# Nanobody substitutions against a BFD-like [2Fe-2S]-binding protein

The starting design is a 121-residue nanobody (VHH) that sits against a largely helical surface of a BFD-like [2Fe-2S]-binding domain-containing protein from a Deltaproteobacteria bacterium. All structures and outcomes here come from computation, not from measurements of binding.

Target sequence: MDELEQKARERAVIENLKPACLCNKIRKGTVLKAIQAGAKTFEQVGKRTGVGTGPCGGRRCGSLVRGMLGEPVVTCGDCGWPILSASSPQVCPRCEYARQES

Starting nanobody: QVQLVESGGGLVQPGGSLRLSCAASGRSFDPHIMNWVRQPPGKGLEWVSGINELFHTTTYADSVEGRFTIIRDNDKKMVYLQMTSLKTEDTAVYYCAKGAKINSLEGLTYEGQGTQVTVSS

Folding the sequences together gives this model.
Amino acid sequence: MDELEQKARERAVIENLKPACLCNKIRKGTVLKAIQAGAKTFEQVGKRTGVGTGPCGGRRCGSLVRGMLGEPVVTCGDCGWPILSASSPQVCPRCEYARQES
Amino acid sequence: QVQLVESGGGLVQPGGSLRLSCAASGRSFDPHIMNWVRQPPGKGLEWVSGINELFHTTTYADSVEGRFTIIRDNDKKMVYLQMTSLKTEDTAVYYCAKGAKINSLEGLTYEGQGTQVTVSS
């Protein structure tokens, strides 16, 4: 296994461990597995993984999962969370949720 | 606008390895979703693997998971498919494709001639 392949595999492991759903503590790797098994929408991912079924109802993870599915996003300047490019207004859902829960 | 050129195919025995390359030409190699698809002889296209550079995530069809690794090199504007433990059913023309979705043939843009992979004993 050469350096390019090794670095690619190591990065994938790291990324798969990162959170996707904060409410239900579901990781990106779990979401990715559902996507490669054929889930094509946030709702289908939710049925397979439980994302979007927690107290926030998908307000935070929705933009992440849809971005992973290919919807255009921008990155929140404050916390790095994805914001759907099509949303109006473009408010970071993670920062918005945290402000309302304070 | 973006021309995608595949290379690295060839004849290999079962259990062997190949690395396919996809060179993007043009002015930008935007951070997009890139996919590998393949067309087995006499069959339709099937999706093989995808990479989402914005989320640093990779996906694989069940038939290749654990054997294939998709790699993106932004500096060289290259995408690779490292194939190992090759099987006869991997015989196909392989194409790289730019698209909006990571696990779907819908909306894929592929302009290259593809590269032939033949796995035969």

Numbering is sequential along each chain and follows no antibody scheme.

In the binder's CDR2 region, Phe55 nestles among target Leu64, Gly67, Met68, Val73 and Pro82, His56 lies against target Arg11 and Glu15, and Thr57 meets target Leu32. From CDR3, Asn103 reaches target Ile35, Ala39 and Lys40. The framework also takes part: Arg19 forms a salt bridge with target Asp2, Thr69 hydrogen-bonds to target Arg9, and Ile71 covers target Leu4, Glu5 and Ala8.

Every substitution is made in the binder, on the best design so far, which I call the template.

## Glu53 to Asp, Thr57 to Ile, Asn103 to Gly

Glu53 has no steady partner, Thr57 touches target Leu32, and Asn103 hydrogen-bonds with target Ile35, Ala39 and Lys40. Together the substitutions are predicted to impair binding severely, and no reliable pose emerges. Losing the asparagine side chain may matter, but the three effects cannot be separated.

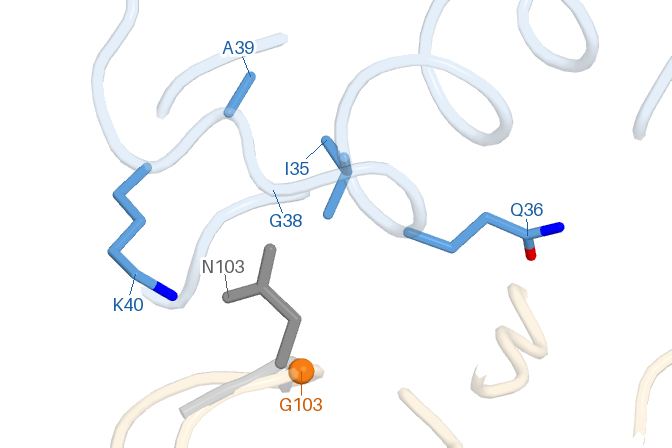
Asn103 to Gly, laid onto the earlier pose, with the old side chain gray, the new residue orange and target residues, including Ile35, Ala39 and Lys40, blue. Only one of the repeated predictions is pictured each time, with dashes for its possible hydrogen bonds; the text follows the consensus of the predictions, so the two can differ.

## Phe55 to Trp, Lys101 to Ile, Ile102 to Phe

Phe55 occupies the patch around target Met68. Lys101 only grazes target Lys40 and Leu69, as Ile102 does target Ile35 and Met68. This set is predicted to impair binding greatly, leaving the placement uncertain. Tryptophan could be too bulky, though the CDR3 substitutions could equally be responsible.

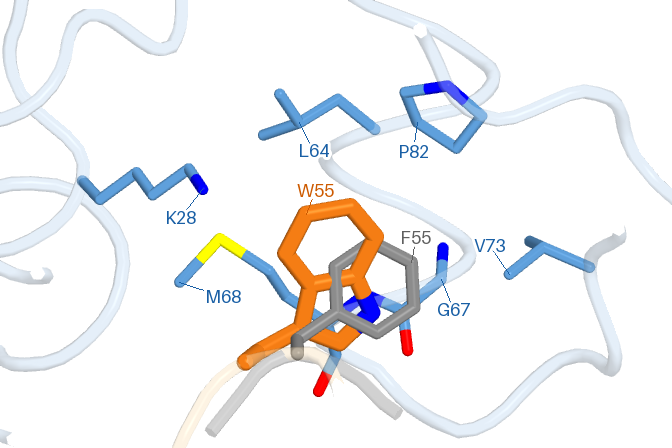
Phe55 to Trp among target Leu64, Met68, Val73 and Pro82.

## Thr58 to Glu, Lys101 to Gly, Asn103 to Gly

Thr58 brushes target Ala12, Leu32 and Gln36, Lys101 is similarly peripheral, and Asn103 supplies hydrogen bonds around target Ala39. Predicted binding is badly impaired, with no dependable pose. Two new glycines may loosen CDR3, although neither is tested alone here.

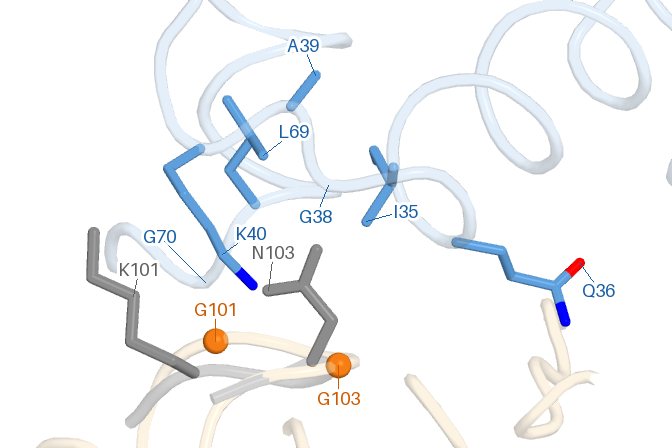
Asn103 to Gly and Lys101 to Gly near target Ile35, Lys40 and Leu69.

## His56 to Thr

His56 rests against target Arg11 and Glu15. This one substitution is predicted to impair binding sharply, and the nanobody can no longer be placed with confidence. A short, branched threonine probably cannot reach those long, charged side chains as histidine does.

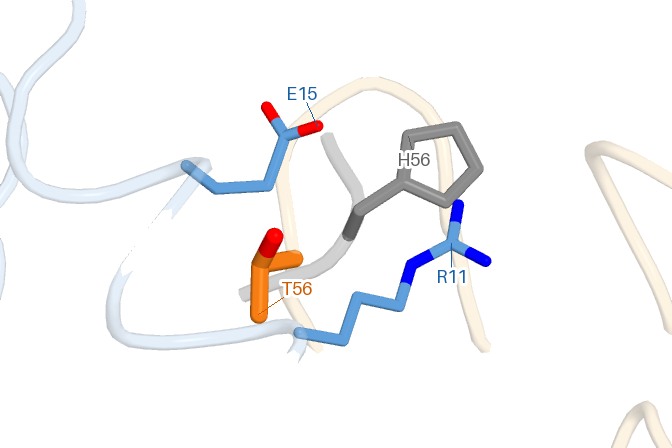
His56 to Thr beside target Arg11 and Glu15.

## His56 to Lys, Thr57 to Ile, Asn103 to Tyr

In the template, still the starting design, His56 meets target Arg11 and Glu15, Thr57 meets target Leu32, and Asn103 bonds to the target backbone at Ile35 and Ala39. The combination is predicted to improve binding greatly, and all three substitutions enter the template.

Lys56 keeps both of histidine's neighbours, and Ile57 touches target Met68 as well as Leu32. Tyr103 lies against target Ile35 and Leu69, hydrogen-bonding to the latter's backbone. Elsewhere, binder Glu53 gains a salt bridge to target Arg11, while binder Asn52 and Glu65 lose hydrogen bonds to target Gly67 and Gln36, respectively. Added nonpolar contact and the salt bridge plausibly outweigh those losses, but no single substitution can take the credit.

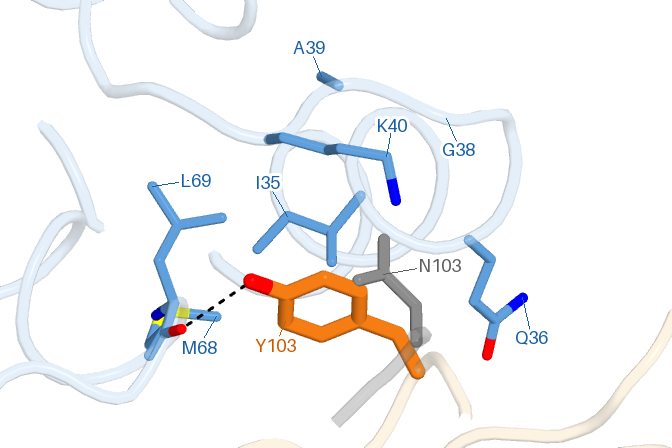
Asn103 to Tyr with target Ile35, Lys40, Met68 and Leu69.

## Ile51 to Val, Leu54 to Tyr, Tyr103 to Asp

Ile51 makes marginal contact with target Arg11, and Leu54 with target Val73 and Thr75, while Tyr103 leans on target Ile35 and Leu69. A large impairment of binding is predicted, without a trustworthy pose. Putting aspartate beside two nonpolar residues is one possible cause.

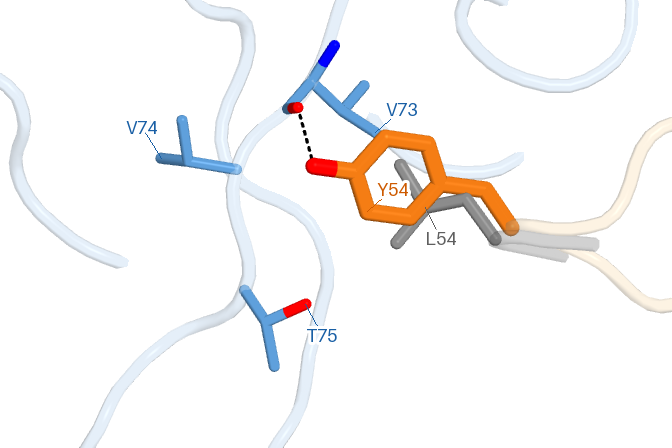
Leu54 to Tyr next to target Val73, Val74 and Thr75.

## Phe55 to Thr

The Phe55 ring contacts target Leu64, Gly67, Met68, Val73 and Pro82, and its backbone hydrogen-bonds to target Lys28. Threonine is predicted to impair binding severely. No convincing complex results, probably because a small, polar side chain leaves this hydrophobic patch uncovered.

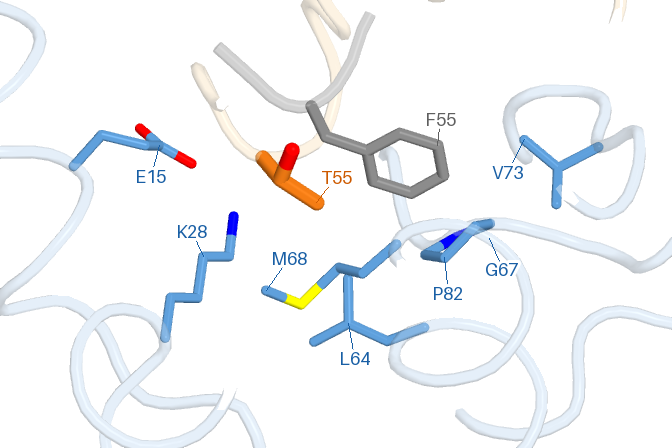
Phe55 to Thr with target Lys28, Leu64, Met68, Val73 and Pro82.

## Tyr103 to Lys

Tyr103 touches target Ile35 and Leu69 and bonds to the Leu69 backbone. With lysine, predicted binding is greatly impaired and the pose is unresolved. The likely cost is trading a ring for a positive charge in nonpolar surroundings, with target Lys40 also nearby.

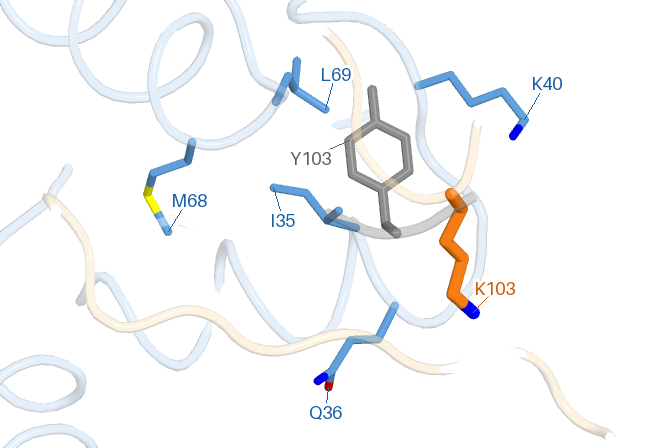
Tyr103 to Lys near target Ile35, Lys40 and Leu69.

## Lys56 to Ala

Lys56 runs alongside target Arg11 and Glu15. Trimming it to alanine is predicted to impair binding by a wide margin. Ala56 retains only the Glu15 contact, and binder Phe55 loses its backbone hydrogen bond to target Lys28. As with threonine earlier, a short side chain seems insufficient here, and it may let the loop shift.

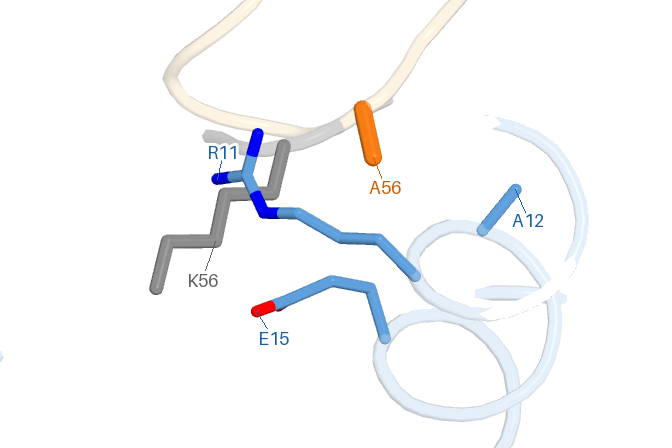
Lys56 to Ala facing target Arg11, Ala12 and Glu15.

## Ile57 to Phe

Ile57 spans target Leu32 and Met68. Phenylalanine is predicted to impair binding strongly. It touches the same two residues, so its own contacts do not explain the result. Binder Lys56 now sits close to the like charge of target Arg11, which may mean the larger ring displaces the loop.

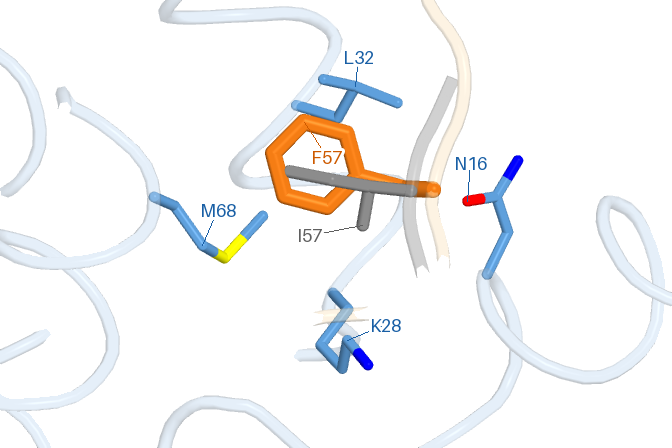
Ile57 to Phe with target Asn16, Lys28, Leu32 and Met68.

## Phe55 to Ser, Thr58 to Gly, Ala100 to His

Phe55 covers the hydrophobic patch, whereas Thr58 skims target Ala12, Leu32 and Gln36, and Ala100 just reaches target Gly70. The prediction is heavily impaired binding with no settled pose. Given the threonine result at position 55, serine is the natural suspect, though it is not isolated.

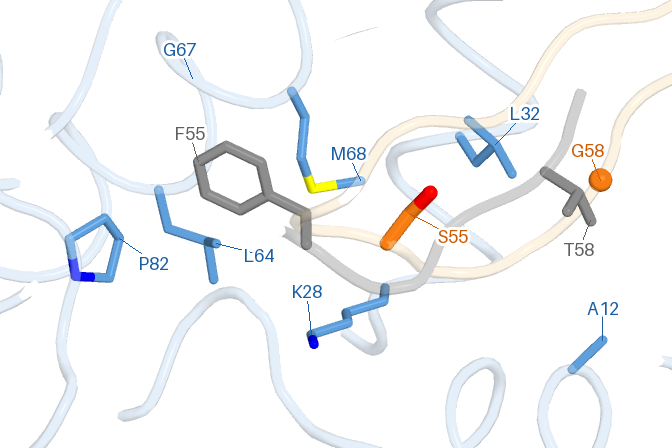
Phe55 to Ser and Thr58 to Gly near target Ala12, Leu32, Leu64 and Met68.

## Phe55 to Met

Phe55 again starts among target Leu64, Gly67, Met68, Val73 and Pro82. Methionine is predicted to improve binding, and it joins Lys56, Ile57 and Tyr103 in the template.

Met55 keeps the same neighbours and the backbone hydrogen bond to target Lys28, so no new contact accounts for the gain. A flexible hydrophobic chain may simply follow this surface better than a rigid ring.

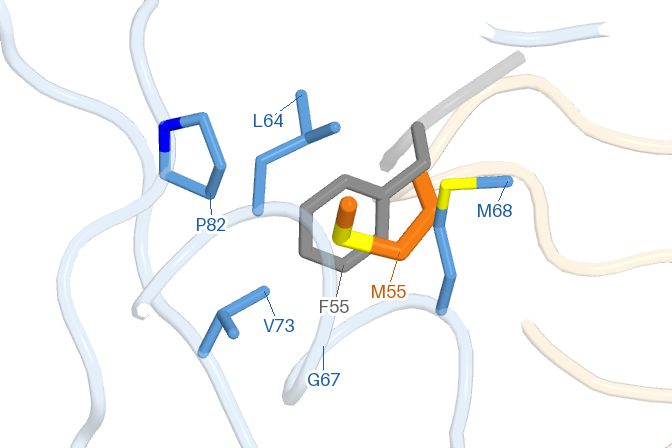
Phe55 to Met among target Leu64, Gly67, Met68, Val73 and Pro82.

## Asn52 to Tyr, Glu53 to Ala, Ala100 to Tyr

In the updated template, Asn52 lightly touches target Gly67, Glu53 pairs with target Arg11, and Ala100 rests on target Gly70. These substitutions are predicted to impair binding greatly, and no credible pose is found. Alanine cannot form the salt bridge, and the two tyrosines may crowd the target backbone. Either could contribute.

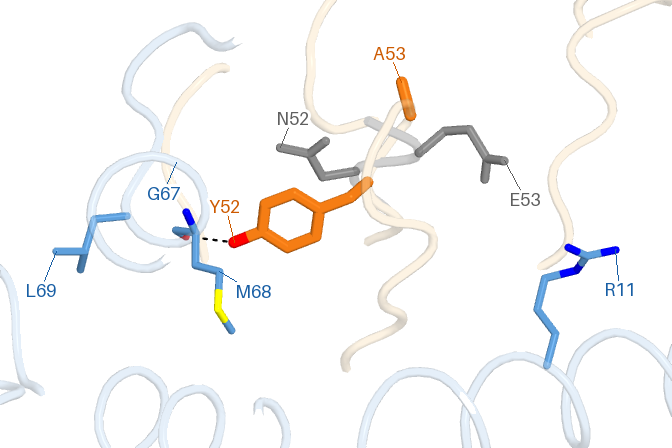
Asn52 to Tyr and Glu53 to Ala with target Arg11, Gly67, Met68 and Leu69.

## Glu53 to Trp, Leu54 to Asp, Tyr103 to Met

Glu53 holds the salt bridge and Leu54 contacts target Val73. Tyr103 now lies against target Leu32, Ile35 and Gln36 and hydrogen-bonds to the backbone of target Met68. Modelled binding is severely impaired, and the orientation is unclear. The design removes the groups behind both polar links and puts a charge beside a valine, so the cause may be shared.

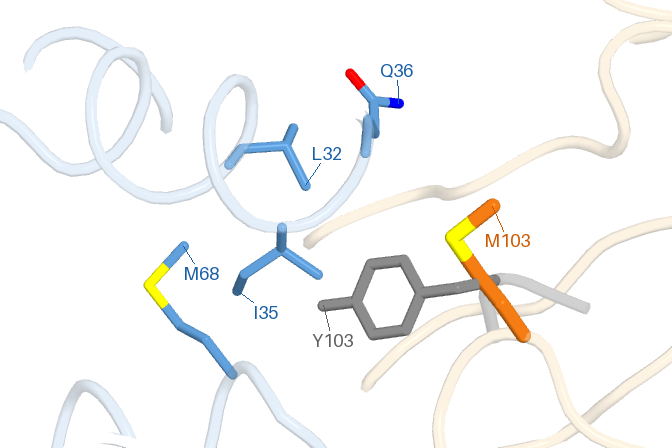
Tyr103 to Met beside target Leu32, Ile35, Gln36 and Met68.

## Tyr103 to Gly

Only Tyr103 changes, with its ring on target Leu32, Ile35 and Gln36 and its bond to target Met68. Glycine is predicted to impair binding, though less drastically than lysine does on the previous template. The complex still has a pose, but Gly103 makes no lasting contact. This suggests that tyrosine contributes, and that an empty site may cost less than an unsuitable charge.

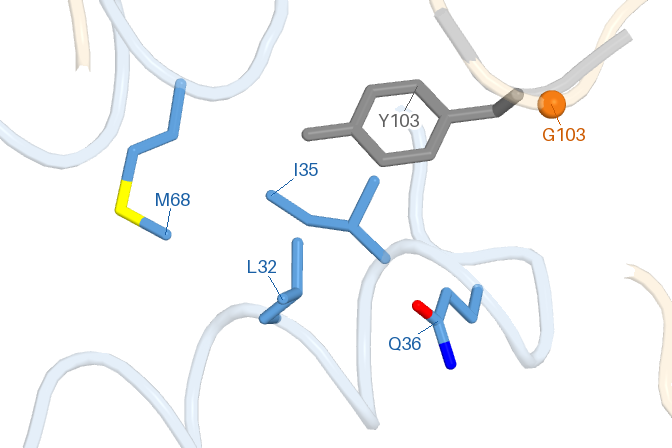
Tyr103 to Gly with target Leu32, Ile35, Gln36 and Met68.

## Glu53 to Gln, Leu54 to Met, Lys56 to Gln

Glu53 pairs with target Arg11, Leu54 touches target Val73, and Lys56 lies on target Glu15, close to the positive Arg11. The set is predicted to impair binding sharply, yielding no reliable pose. Any relief of repulsion at position 56 is apparently outweighed, perhaps by losing the charge attractions to Arg11 and Glu15, although Met54 may also play a part.

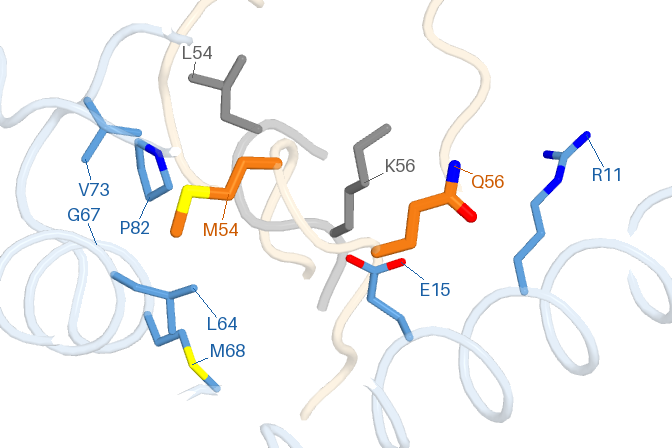
Leu54 to Met and Lys56 to Gln near target Arg11, Glu15 and Val73.

## Ile57 to Leu

Ile57 contacts both target Leu32 and Met68. Its isomer leucine is predicted to impair binding. Leu57 keeps only Met68, while binder Thr59 loses target Gln36 and binder Ile71 loses target Ala8. Moving the branch one carbon outward seems to change how the neighbouring framework sits, so shape probably matters as well as hydrophobicity.

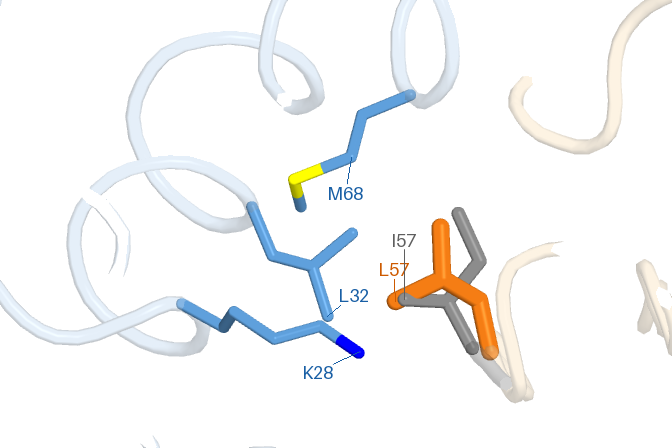
Ile57 to Leu beside target Lys28, Leu32 and Met68.

## The final design and what this target wants

The best design carries Phe55 to Met, His56 to Lys, Thr57 to Ile and Asn103 to Tyr. Together these are predicted to improve binding greatly over the start, although confidence in the modelled interface is only moderate.

Final nanobody: QVQLVESGGGLVQPGGSLRLSCAASGRSFDPHIMNWVRQPPGKGLEWVSGINELMKITTYADSVEGRFTIIRDNDKKMVYLQMTSLKTEDTAVYYCAKGAKIYSLEGLTYEGQGTQVTVSS

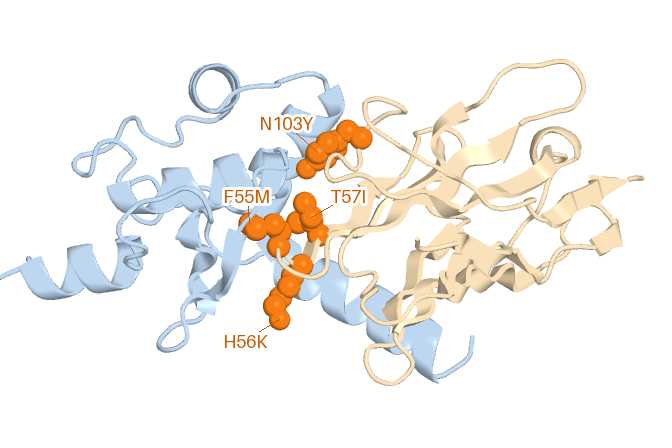
The final complex, with the target pale blue, the binder pale orange and the substituted side chains Met55, Lys56, Ile57 and Tyr103 as orange spheres.

The predictions favor an interface built around binder positions 55 to 57. Position 55 needs a sizeable hydrophobic side chain for the patch around target Leu64, Met68 and Val73, with methionine ahead of phenylalanine. Position 56 appears to need enough reach for target Arg11 and Glu15, which lysine and histidine provide. At 57, isoleucine spans target Leu32 and Met68 and fares better than leucine or phenylalanine.

In CDR3, they favor tyrosine at 103, which offers a ring for the surface around target Ile35 and a hydroxyl for the target backbone. The best model also retains binder Glu53 opposite target Arg11, Leu54 on target Val73, and the framework contacts of Arg19, Thr69 and Ile71, though none of these is tested alone.

The predictions argue against short side chains at 55 or 56, reshaping Ile57, and lysine or glycine at 103. Designs that add bulk at 52, 54 or 100, or replace Glu53, also fare poorly, but that warning is weaker because each includes other substitutions.